# Fitting an antibody Fv to a DUF4162 domain

Acidic side chains lie close to exposed nonpolar ones at this site on a DUF4162 domain-containing protein from Bacteroidota. The chemical problem for a binder is to cover such a mixed surface while compensating the charged groups for any water they lose.

Target sequence: MFSTHILPEVEATCDRILIINKGKIVADGTATTLRQQAQGQDIYHVRIEDGPVEEVRNRIRSLASVESVDILDAGRHRFEVISKPNIPSNRDLFNLSVQHKWVITEMIPFETKLEDIFRDLTMN

Starting antibody Fv: VH: EVQLQQSGAELVRPGALVKLSCKASGFDVAGYQIHWVKQRPEQGLELIGWILAGVGLIIYDPKFQDKASITADTSSNTAYLQLSSLTSEDTAVYYCARRHGLARLYWGQGTTLTVSS VL: DIKMTQSPSSMSASLGESVTITCKASRDVDDYLSWYQQKPWKSPKTLIYYTDALKDGVPSRFSGSGSGQDYSLTISSLESDDTATYYCLQFGSSPLTFGSGTKLELK

A model of the two together, with the target as the first chain:
Amino acid sequence: MFSTHILPEVEATCDRILIINKGKIVADGTATTLRQQAQGQDIYHVRIEDGPVEEVRNRIRSLASVESVDILDAGRHRFEVISKPNIPSNRDLFNLSVQHKWVITEMIPFETKLEDIFRDLTMN
Amino acid sequence: EVQLQQSGAELVRPGALVKLSCKASGFDVAGYQIHWVKQRPEQGLELIGWILAGVGLIIYDPKFQDKASITADTSSNTAYLQLSSLTSEDTAVYYCARRHGLARLYWGQGTTLTVSS
Amino acid sequence: DIKMTQSPSSMSASLGESVTITCKASRDVDDYLSWYQQKPWKSPKTLIYYTDALKDGVPSRFSGSGSGQDYSLTISSLESDDTATYYCLQFGSSPLTFGSGTKLELK
């Protein structure tokens, strides 16, 4: 099992990560693809200004790439946007904001930590 | 509407095997983490493990690794928890739950399992 | 695994009072912490997710706070319907881990 302080070095220096447990390959890919596999959905915290909070939420909810959207802080126009499985919503969020002349001031992708992926894949 | 419908209560003898089901509606079970949670009276909630069926990932808490088998059937949209070599310590309510985003779960209604000689 | 230390294990309080339940994580969970209410014979229900975001339909007398390793659930103006067991759950690291629960009873 990897130490947690080693994982940032692996991420910074490796293009391809191969994880072996009990003599079997349990993961093979880039850091990005492994996170997507373990997480299943792309999730963003976004701040979108210049639009009414409820209208912004309703239009985001209607995007084909979006499974759900929740208000995190209405006063600061912050939302949690959960993409449908295997369909990233970030481009649709951008295009929607351009269409309505809203301003995205934050878009933070949330990703599973590599240490959790290694732990999950090696606990069995 | 996201729903998880679990199978009915079970009364079984020690040493037996039981398979509990968790039927999903409103979403494709293959695309989401489905967690199984044990709750004994006065013991709180314990994670048994979880499955992400679409990528073949199945994870167990080490203390359940020899007790539980988690599977899913994507054609019936159903997740399963199989428990073997049952003892009175396995008497509990068993929940399935779907992970929703970063910090939420959708819970099934629970299945009561009673192991009695 | 991240250990969640929840306190108190049980409490009694009067209608209209305010109570606070705490959870301490053994490591930073980056605000990925939720609070659940469970009534007898029912599955847990989400009250608060992501530390302080109130789930739709949950009364505003429920509030969450905290950061890093230290989190709290506050219930103000207690009502009889608040008799339940409350759990925290961390999503900051795999596997998901639960607090031990707090039984709340009204006097």

Every structure and outcome described here was computed, and none was measured. Antibody residues are marked heavy-chain or light-chain and numbered sequentially along each chain. Each step edited the working design, the best found up to that point, and was judged against it.

## The CDR3 loops and their acidic partners

Step 1 made the light-chain edit Ser94→Asn. The serine lay against target Asp116 and hydrogen-bonded to target Asp120 and, through its own backbone, Arg119. Predicted binding was essentially unchanged, and serine stayed. Asparagine kept only the bond to Asp120, which suggests that the other contacts contributed little or were compensated.

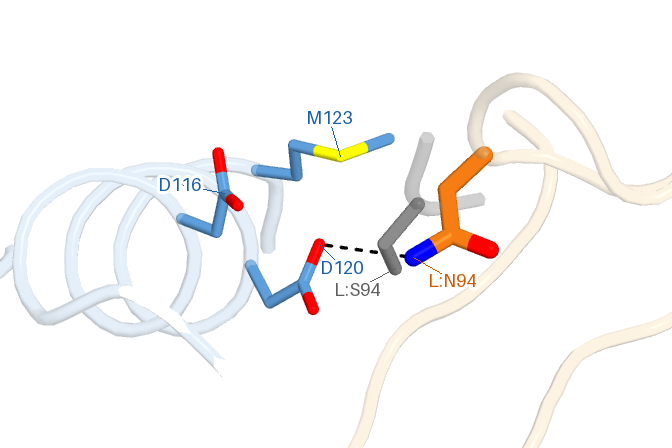
Light-chain Ser94→Asn, with the old side chain in gray, the new one in orange, and target Asp116, Asp120 and Met123 in blue. Each close-up shows one of several predicted models, with close polar atoms joined by dashes; the description keeps to bonds found in a majority of the models.

In step 2, heavy-chain His100→Arg replaced a residue that hydrogen-bonded to target Ser68 and rested on target Ile82. The edit was predicted to boost binding and entered the working design. Arginine formed a salt bridge with target Asp70, against which light-chain Tyr49 also settled. A long, positively charged side chain probably suited this acidic strand better than a shorter, mostly neutral histidine.

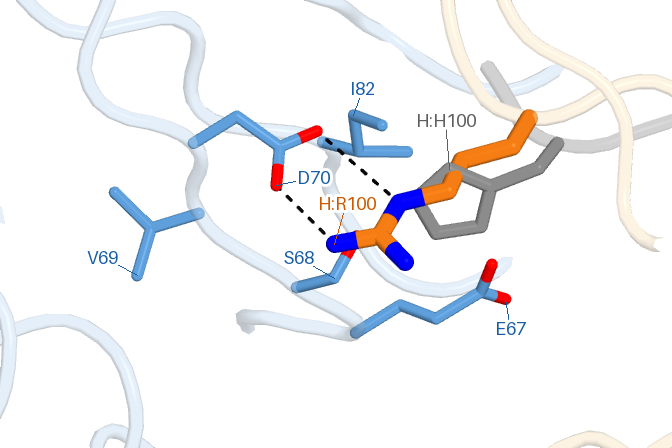
Heavy-chain His100→Arg beside target Glu67, Ser68, Asp70 and Ile82.

Step 3 exchanged that partner of target Asp70 through heavy-chain Arg100→Trp. Predicted binding was greatly reduced, so arginine remained. The variant could not be placed reliably on the target. Lost charge and the bulk of a rigid ring are both plausible causes.

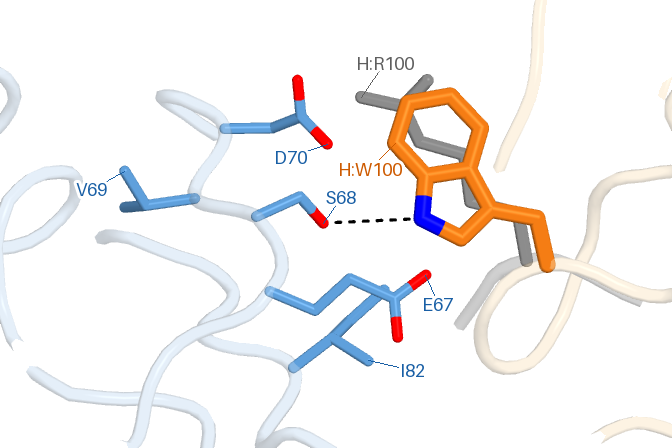
Heavy-chain Arg100→Trp with target Ser68, Asp70 and Ile82.

## The surfaces around target Leu72 and Pro85

Light-chain Ala53 touched target Leu72, and step 4 tried Ala53→Asn there. This was predicted to diminish binding and was dropped. Asparagine still met the leucine, but the salt bridge from light-chain Asp56 to target Arg57 disappeared. That loss may have added to the cost of holding a polar amide against hydrocarbon.

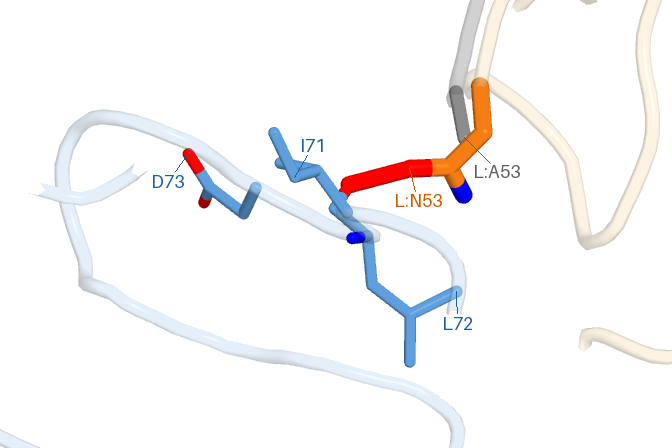
Light-chain Ala53→Asn facing target Ile71, Leu72 and Asp73.

Step 5 combined heavy-chain Gly31→Gln, Leu52→Arg and Gly54→Glu with light-chain Ala53→Val. Heavy-chain Gly31 had grazed target Ala38 and Gln39, and heavy-chain Gly54 target Gln37, while the leucine lay on target Ala38 and the alanine on target Leu72. Predicted binding improved, and all four edits were carried forward.

The new glutamine rested on target Pro85, the arginine hydrogen-bonded to the backbone of target Gln37, and the glutamate bonded to target Asn86. Valine stayed on target Leu72. Nearby, light-chain Tyr50 engaged target Glu80 as light-chain Tyr49 loosened from target Asp70 and Ile71. Placing side chains where glycine had none may have helped, but this step could not apportion the credit.

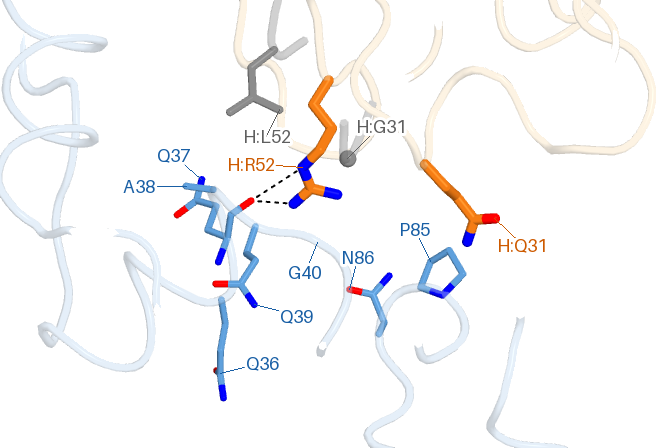
Heavy-chain Leu52→Arg and Gly31→Gln with target Gln37, Ala38, Pro85 and Asn86.

## Contacts along the target's strands and C-terminal helix

Step 6 introduced heavy-chain Tyr32→Lys. The tyrosine nestled against target Gln41, Glu67 and Pro85 and hydrogen-bonded to Glu67. Predicted binding was sharply reduced, and the edit was discarded. Lysine did form a salt bridge with Glu67 and a hydrogen bond to Gln41, but these apparently could not replace the close fit of the ring.

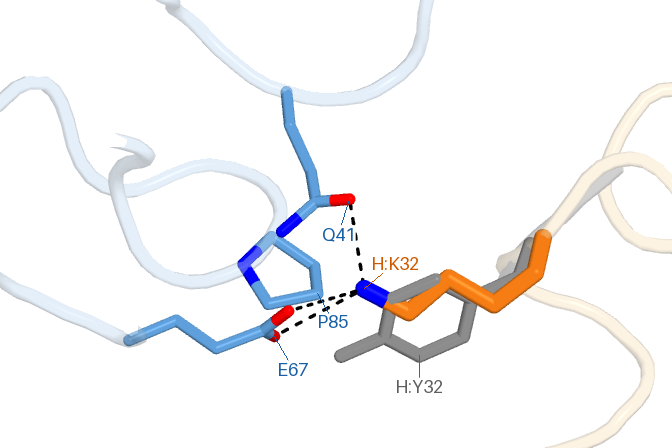
Heavy-chain Tyr32→Lys among target Gln41, Glu67 and Pro85.

Heavy-chain Ile59→Lys, in step 7, altered a residue lying against target Asp120. Predicted binding held about level, so isoleucine was retained. Lysine hydrogen-bonded to the backbone of target Arg119, Asp120 and Met123, and neighboring CDR-H2 residues gained contacts too. The richer network brought no evident benefit, perhaps because water satisfies those backbone groups about as well.

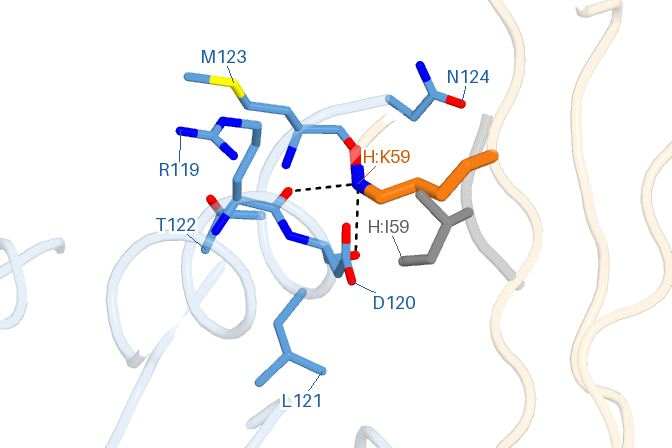
Heavy-chain Ile59→Lys alongside the target segment from Arg119 to Asn124.

Step 8 made the edit heavy-chain Arg104→Lys at a salt bridge to target Asp70. It was predicted to diminish binding greatly and was not kept. Lysine preserved the bridge, but light-chain Tyr50 lost its hold on target Glu80, while light-chain Tyr49 engaged Asp70 and heavy-chain Arg100 bonded to target Ser68. Charge alone therefore seemed insufficient. Arginine's flat guanidinium group may have organized its surroundings in a way that lysine's amine could not.

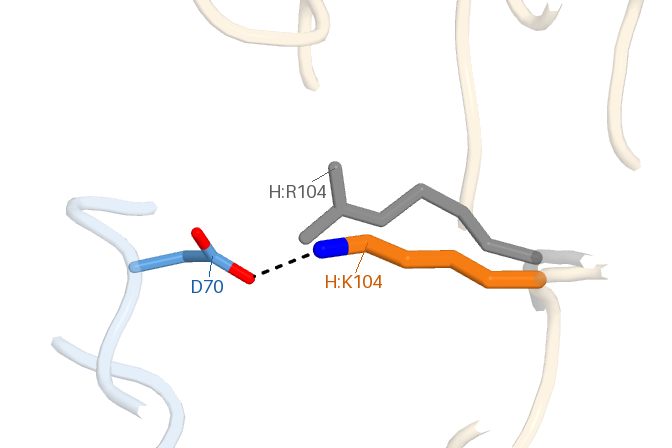
Heavy-chain Arg104→Lys opposite target Asp70.

With heavy-chain Tyr32→Val, step 9 returned to the ring that covered target Gln41, Glu67 and Pro85. A large reduction in predicted binding left tyrosine in place. Valine only brushed Gln41, and contacts gained elsewhere by heavy-chain Trp50 and Arg100 did not compensate. Taken with the lysine result, this suggested a need for tyrosine's broad ring, perhaps along with its hydroxyl.

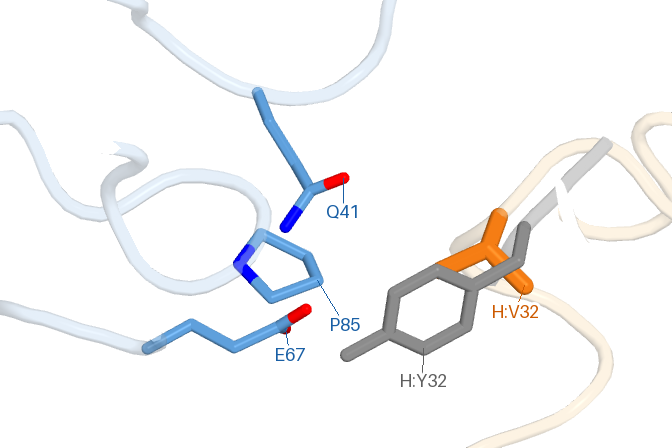
Heavy-chain Tyr32→Val with target Gln41, Glu67 and Pro85.

Step 10 applied light-chain Tyr49→Ile to a framework residue that only skimmed target Asp70, Ile71 and Leu72. Predicted binding was reduced, and the working design stood. Isoleucine made faint contact with Asp70 alone, while heavy-chain Ile59 and Gly101 gained contacts elsewhere. These changes do not readily explain the result, although the tyrosine may have supported the adjacent loops.

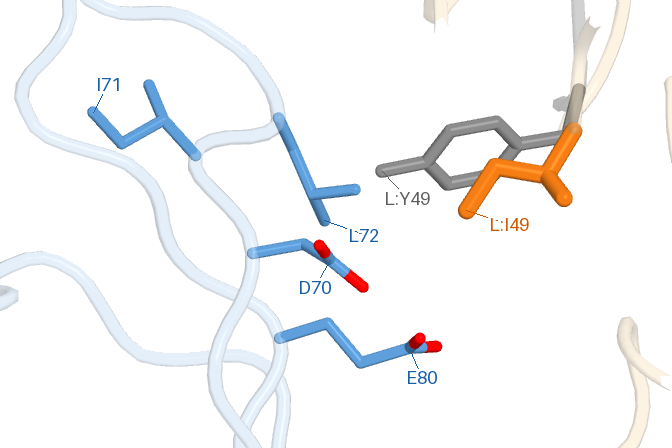
Light-chain Tyr49→Ile near target Asp70, Ile71, Leu72 and Glu80.

## Target Phe110 and the surrounding antibody loops

In step 11, light-chain Tyr32→Arg replaced a ring that by then scarcely reached target Phe110. Predicted binding was improved, and the arginine was adopted. It lay against Phe110, as light-chain Tyr50 now did. Heavy-chain Leu102 traded target Ile43 for Gln39, and heavy-chain Leu57 met target Ala38. Arginine's reach and the attraction between a cation and an aromatic face offer a likely explanation.

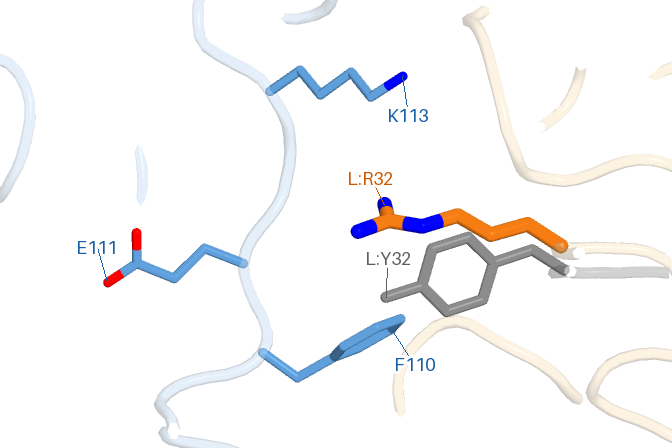
Light-chain Tyr32→Arg beside target Phe110, Glu111 and Lys113.

Step 12 joined heavy-chain Tyr32→Ala and Gly101→Val to light-chain Val53→Met and Ser94→Gln. The tyrosine had covered target Gln41, Glu67 and Pro85, and the glycine had lightly touched target Gln41, Ile43 and Ile82. The valine had met target Leu72, and the serine target Asp116, Arg119 and Asp120. Together the edits were predicted to diminish binding severely, and none was retained. No dependable model of the complex emerged. Removal of the tyrosine was a reasonable suspect after steps 6 and 9, but the other edits could have contributed.

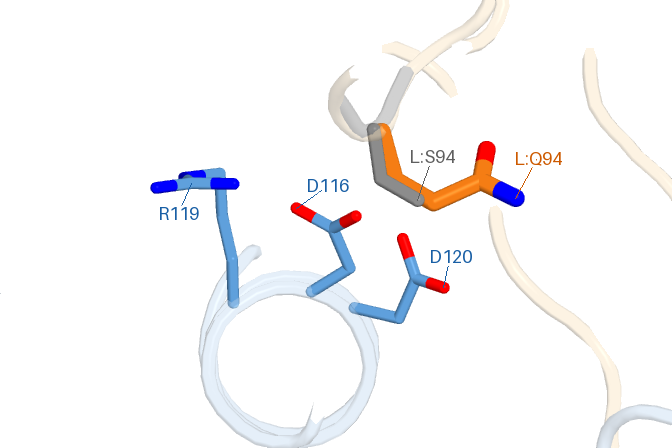
Light-chain Ser94→Gln with target Asp116, Arg119 and Asp120, the variant overlaid on the earlier design's pose.

Light-chain Arg32→Asn, in step 13, shortened the side chain resting on target Phe110. Predicted binding was reduced, so arginine stayed. Asparagine found no lasting contact, light-chain Tyr50 left Phe110, and heavy-chain Leu102 returned from target Gln39 to Ile43. The amide was probably too short to reach the ring, and it carried no charge to attract it.

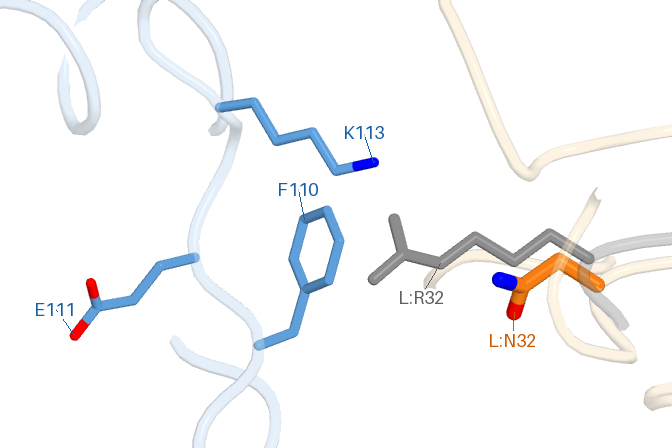
Light-chain Arg32→Asn with target Phe110, Glu111 and Lys113.

Step 14 made four heavy-chain edits: Tyr32→Asp, Glu54→Asn, Arg98→Val and Leu102→Gln. The tyrosine had sat against target Gln41, Glu67 and Pro85, and the arginine had formed a salt bridge with Glu67. The glutamate had bonded to target Asn86, and the leucine had touched target Gln39, Phe110 and Glu111. Predicted binding was greatly reduced, and the set was rejected.

The antibody shifted on the target, rearranging its contacts around target Gln37 and Ala38. Among the new residues only the glutamine held steady contact, touching target Phe110 and bonding through its backbone to target Glu80. Abandoning target Glu67 while adding an acid nearby was plausibly costly, though no single edit could be blamed.

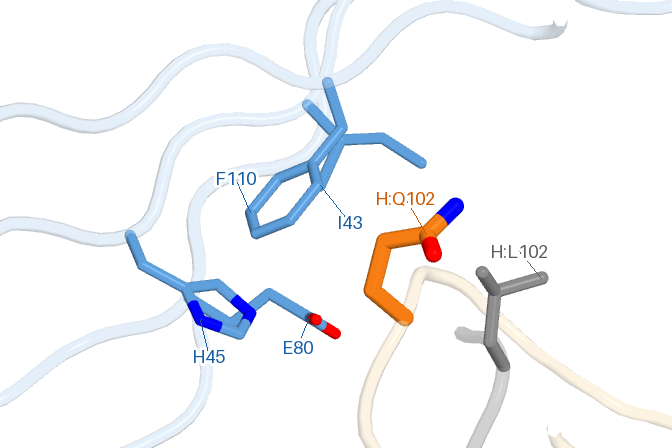
Heavy-chain Leu102→Gln with target Ile43, His45, Glu80 and Phe110, the old binder overlaid on the new pose.

## CDR-H1 and CDR-H2 at target Pro85 and Gln37

Step 15, heavy-chain Gln31→Gly, removed a side chain lying on target Pro85 and restored the starting residue. The reversal was predicted to diminish binding, and glutamine was kept. Glycine hardly reached the proline. This isolated one edit from step 5 and implied that it was useful, whether by covering the proline or by making the loop less flexible.

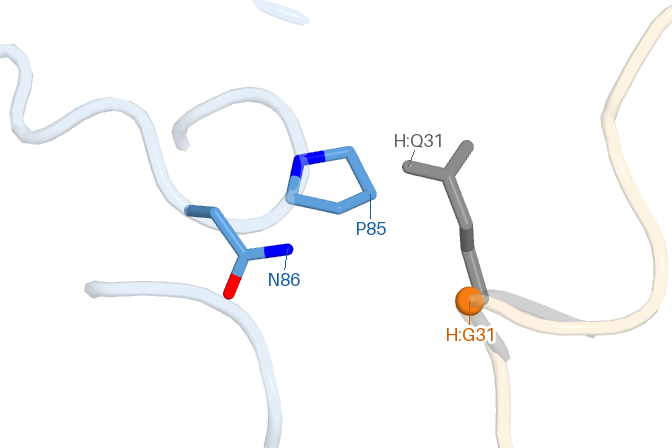
Heavy-chain Gln31→Gly next to target Pro85 and Asn86.

Heavy-chain Arg52 hydrogen-bonded to the backbone of target Gln37, and step 16 tried Arg52→Asp there. Predicted binding was much reduced, leaving the working design as it was. The variant's position on the target was too uncertain to show contacts. A short carboxylate cannot donate a hydrogen bond to a backbone carbonyl, which may account for the loss.

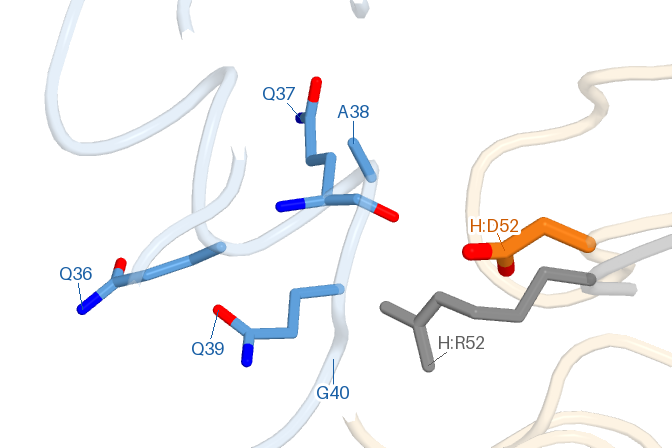
Heavy-chain Arg52→Asp beside the target segment from Gln36 to Gly40.

In step 17, heavy-chain Gln31→Ala trimmed the side chain on target Pro85 to a methyl group. Predicted binding was about the same, and glutamine remained. Alanine still rested on the proline. Since alanine served where glycine had not, the benefit probably came from having a side chain at all, with little owed to the amide.

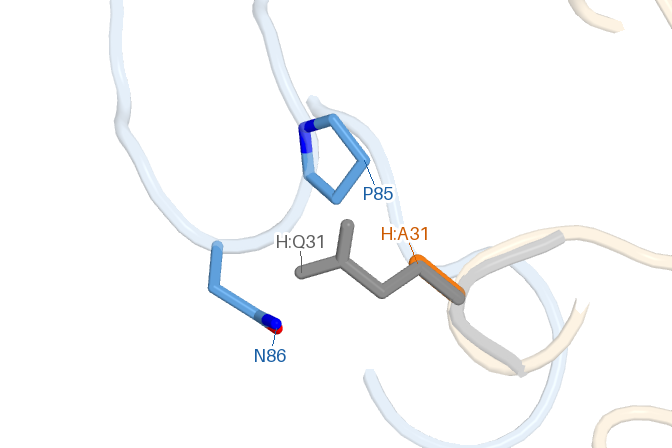
Heavy-chain Gln31→Ala with target Pro85 and Asn86.

## The interface as a whole

The best design was the one reached in step 11, with predicted binding greatly improved over the start and a confidently modelled interface. It carried heavy-chain Gly31→Gln, Leu52→Arg, Gly54→Glu and His100→Arg, together with light-chain Tyr32→Arg and Ala53→Val.

Final design: VH: EVQLQQSGAELVRPGALVKLSCKASGFDVAQYQIHWVKQRPEQGLELIGWIRAEVGLIIYDPKFQDKASITADTSSNTAYLQLSSLTSEDTAVYYCARRRGLARLYWGQGTTLTVSS VL: DIKMTQSPSSMSASLGESVTITCKASRDVDDRLSWYQQKPWKSPKTLIYYTDVLKDGVPSRFSGSGSGQDYSLTISSLESDDTATYYCLQFGSSPLTFGSGTKLELK

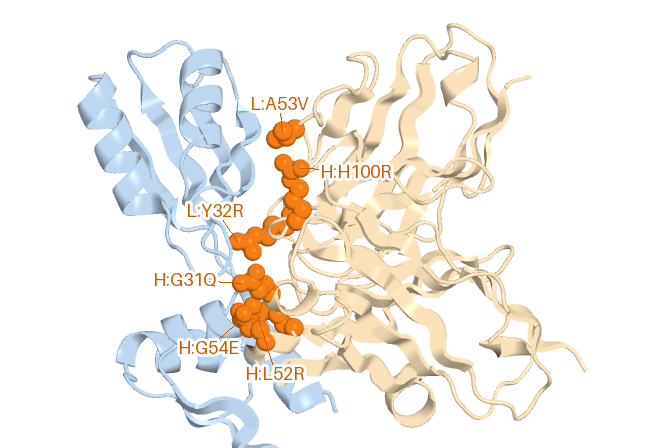
The final complex, with the target in pale blue, the binder in pale orange and the side chains that differ from the start as orange spheres.

The predictions favor a binder that meets the target's acidic strand with arginines, at heavy-chain positions 100 and 104 against target Asp70. Heavy-chain Arg98 likewise paired with target Glu67, although it was never edited alone. They also favor tyrosine at heavy-chain 32 across target Gln41, Glu67 and Pro85, and arginine at light-chain 32 on target Phe110. Heavy-chain 31 appears to need at least a methyl group for target Pro85, and heavy-chain 52 did far better with arginine than with aspartate. A small nonpolar residue seems to suit light-chain 53 over target Leu72, with tyrosine kept at light-chain 49.

The predictions weigh against removing the ring at heavy-chain 32, treating lysine as equivalent to arginine at heavy-chain 104, or placing tryptophan at heavy-chain 100. They also disfavor an acid at heavy-chain 52 and asparagine at light-chain 32 or 53. Extra hydrogen bonds to the target's C-terminal helix offered no predicted advantage.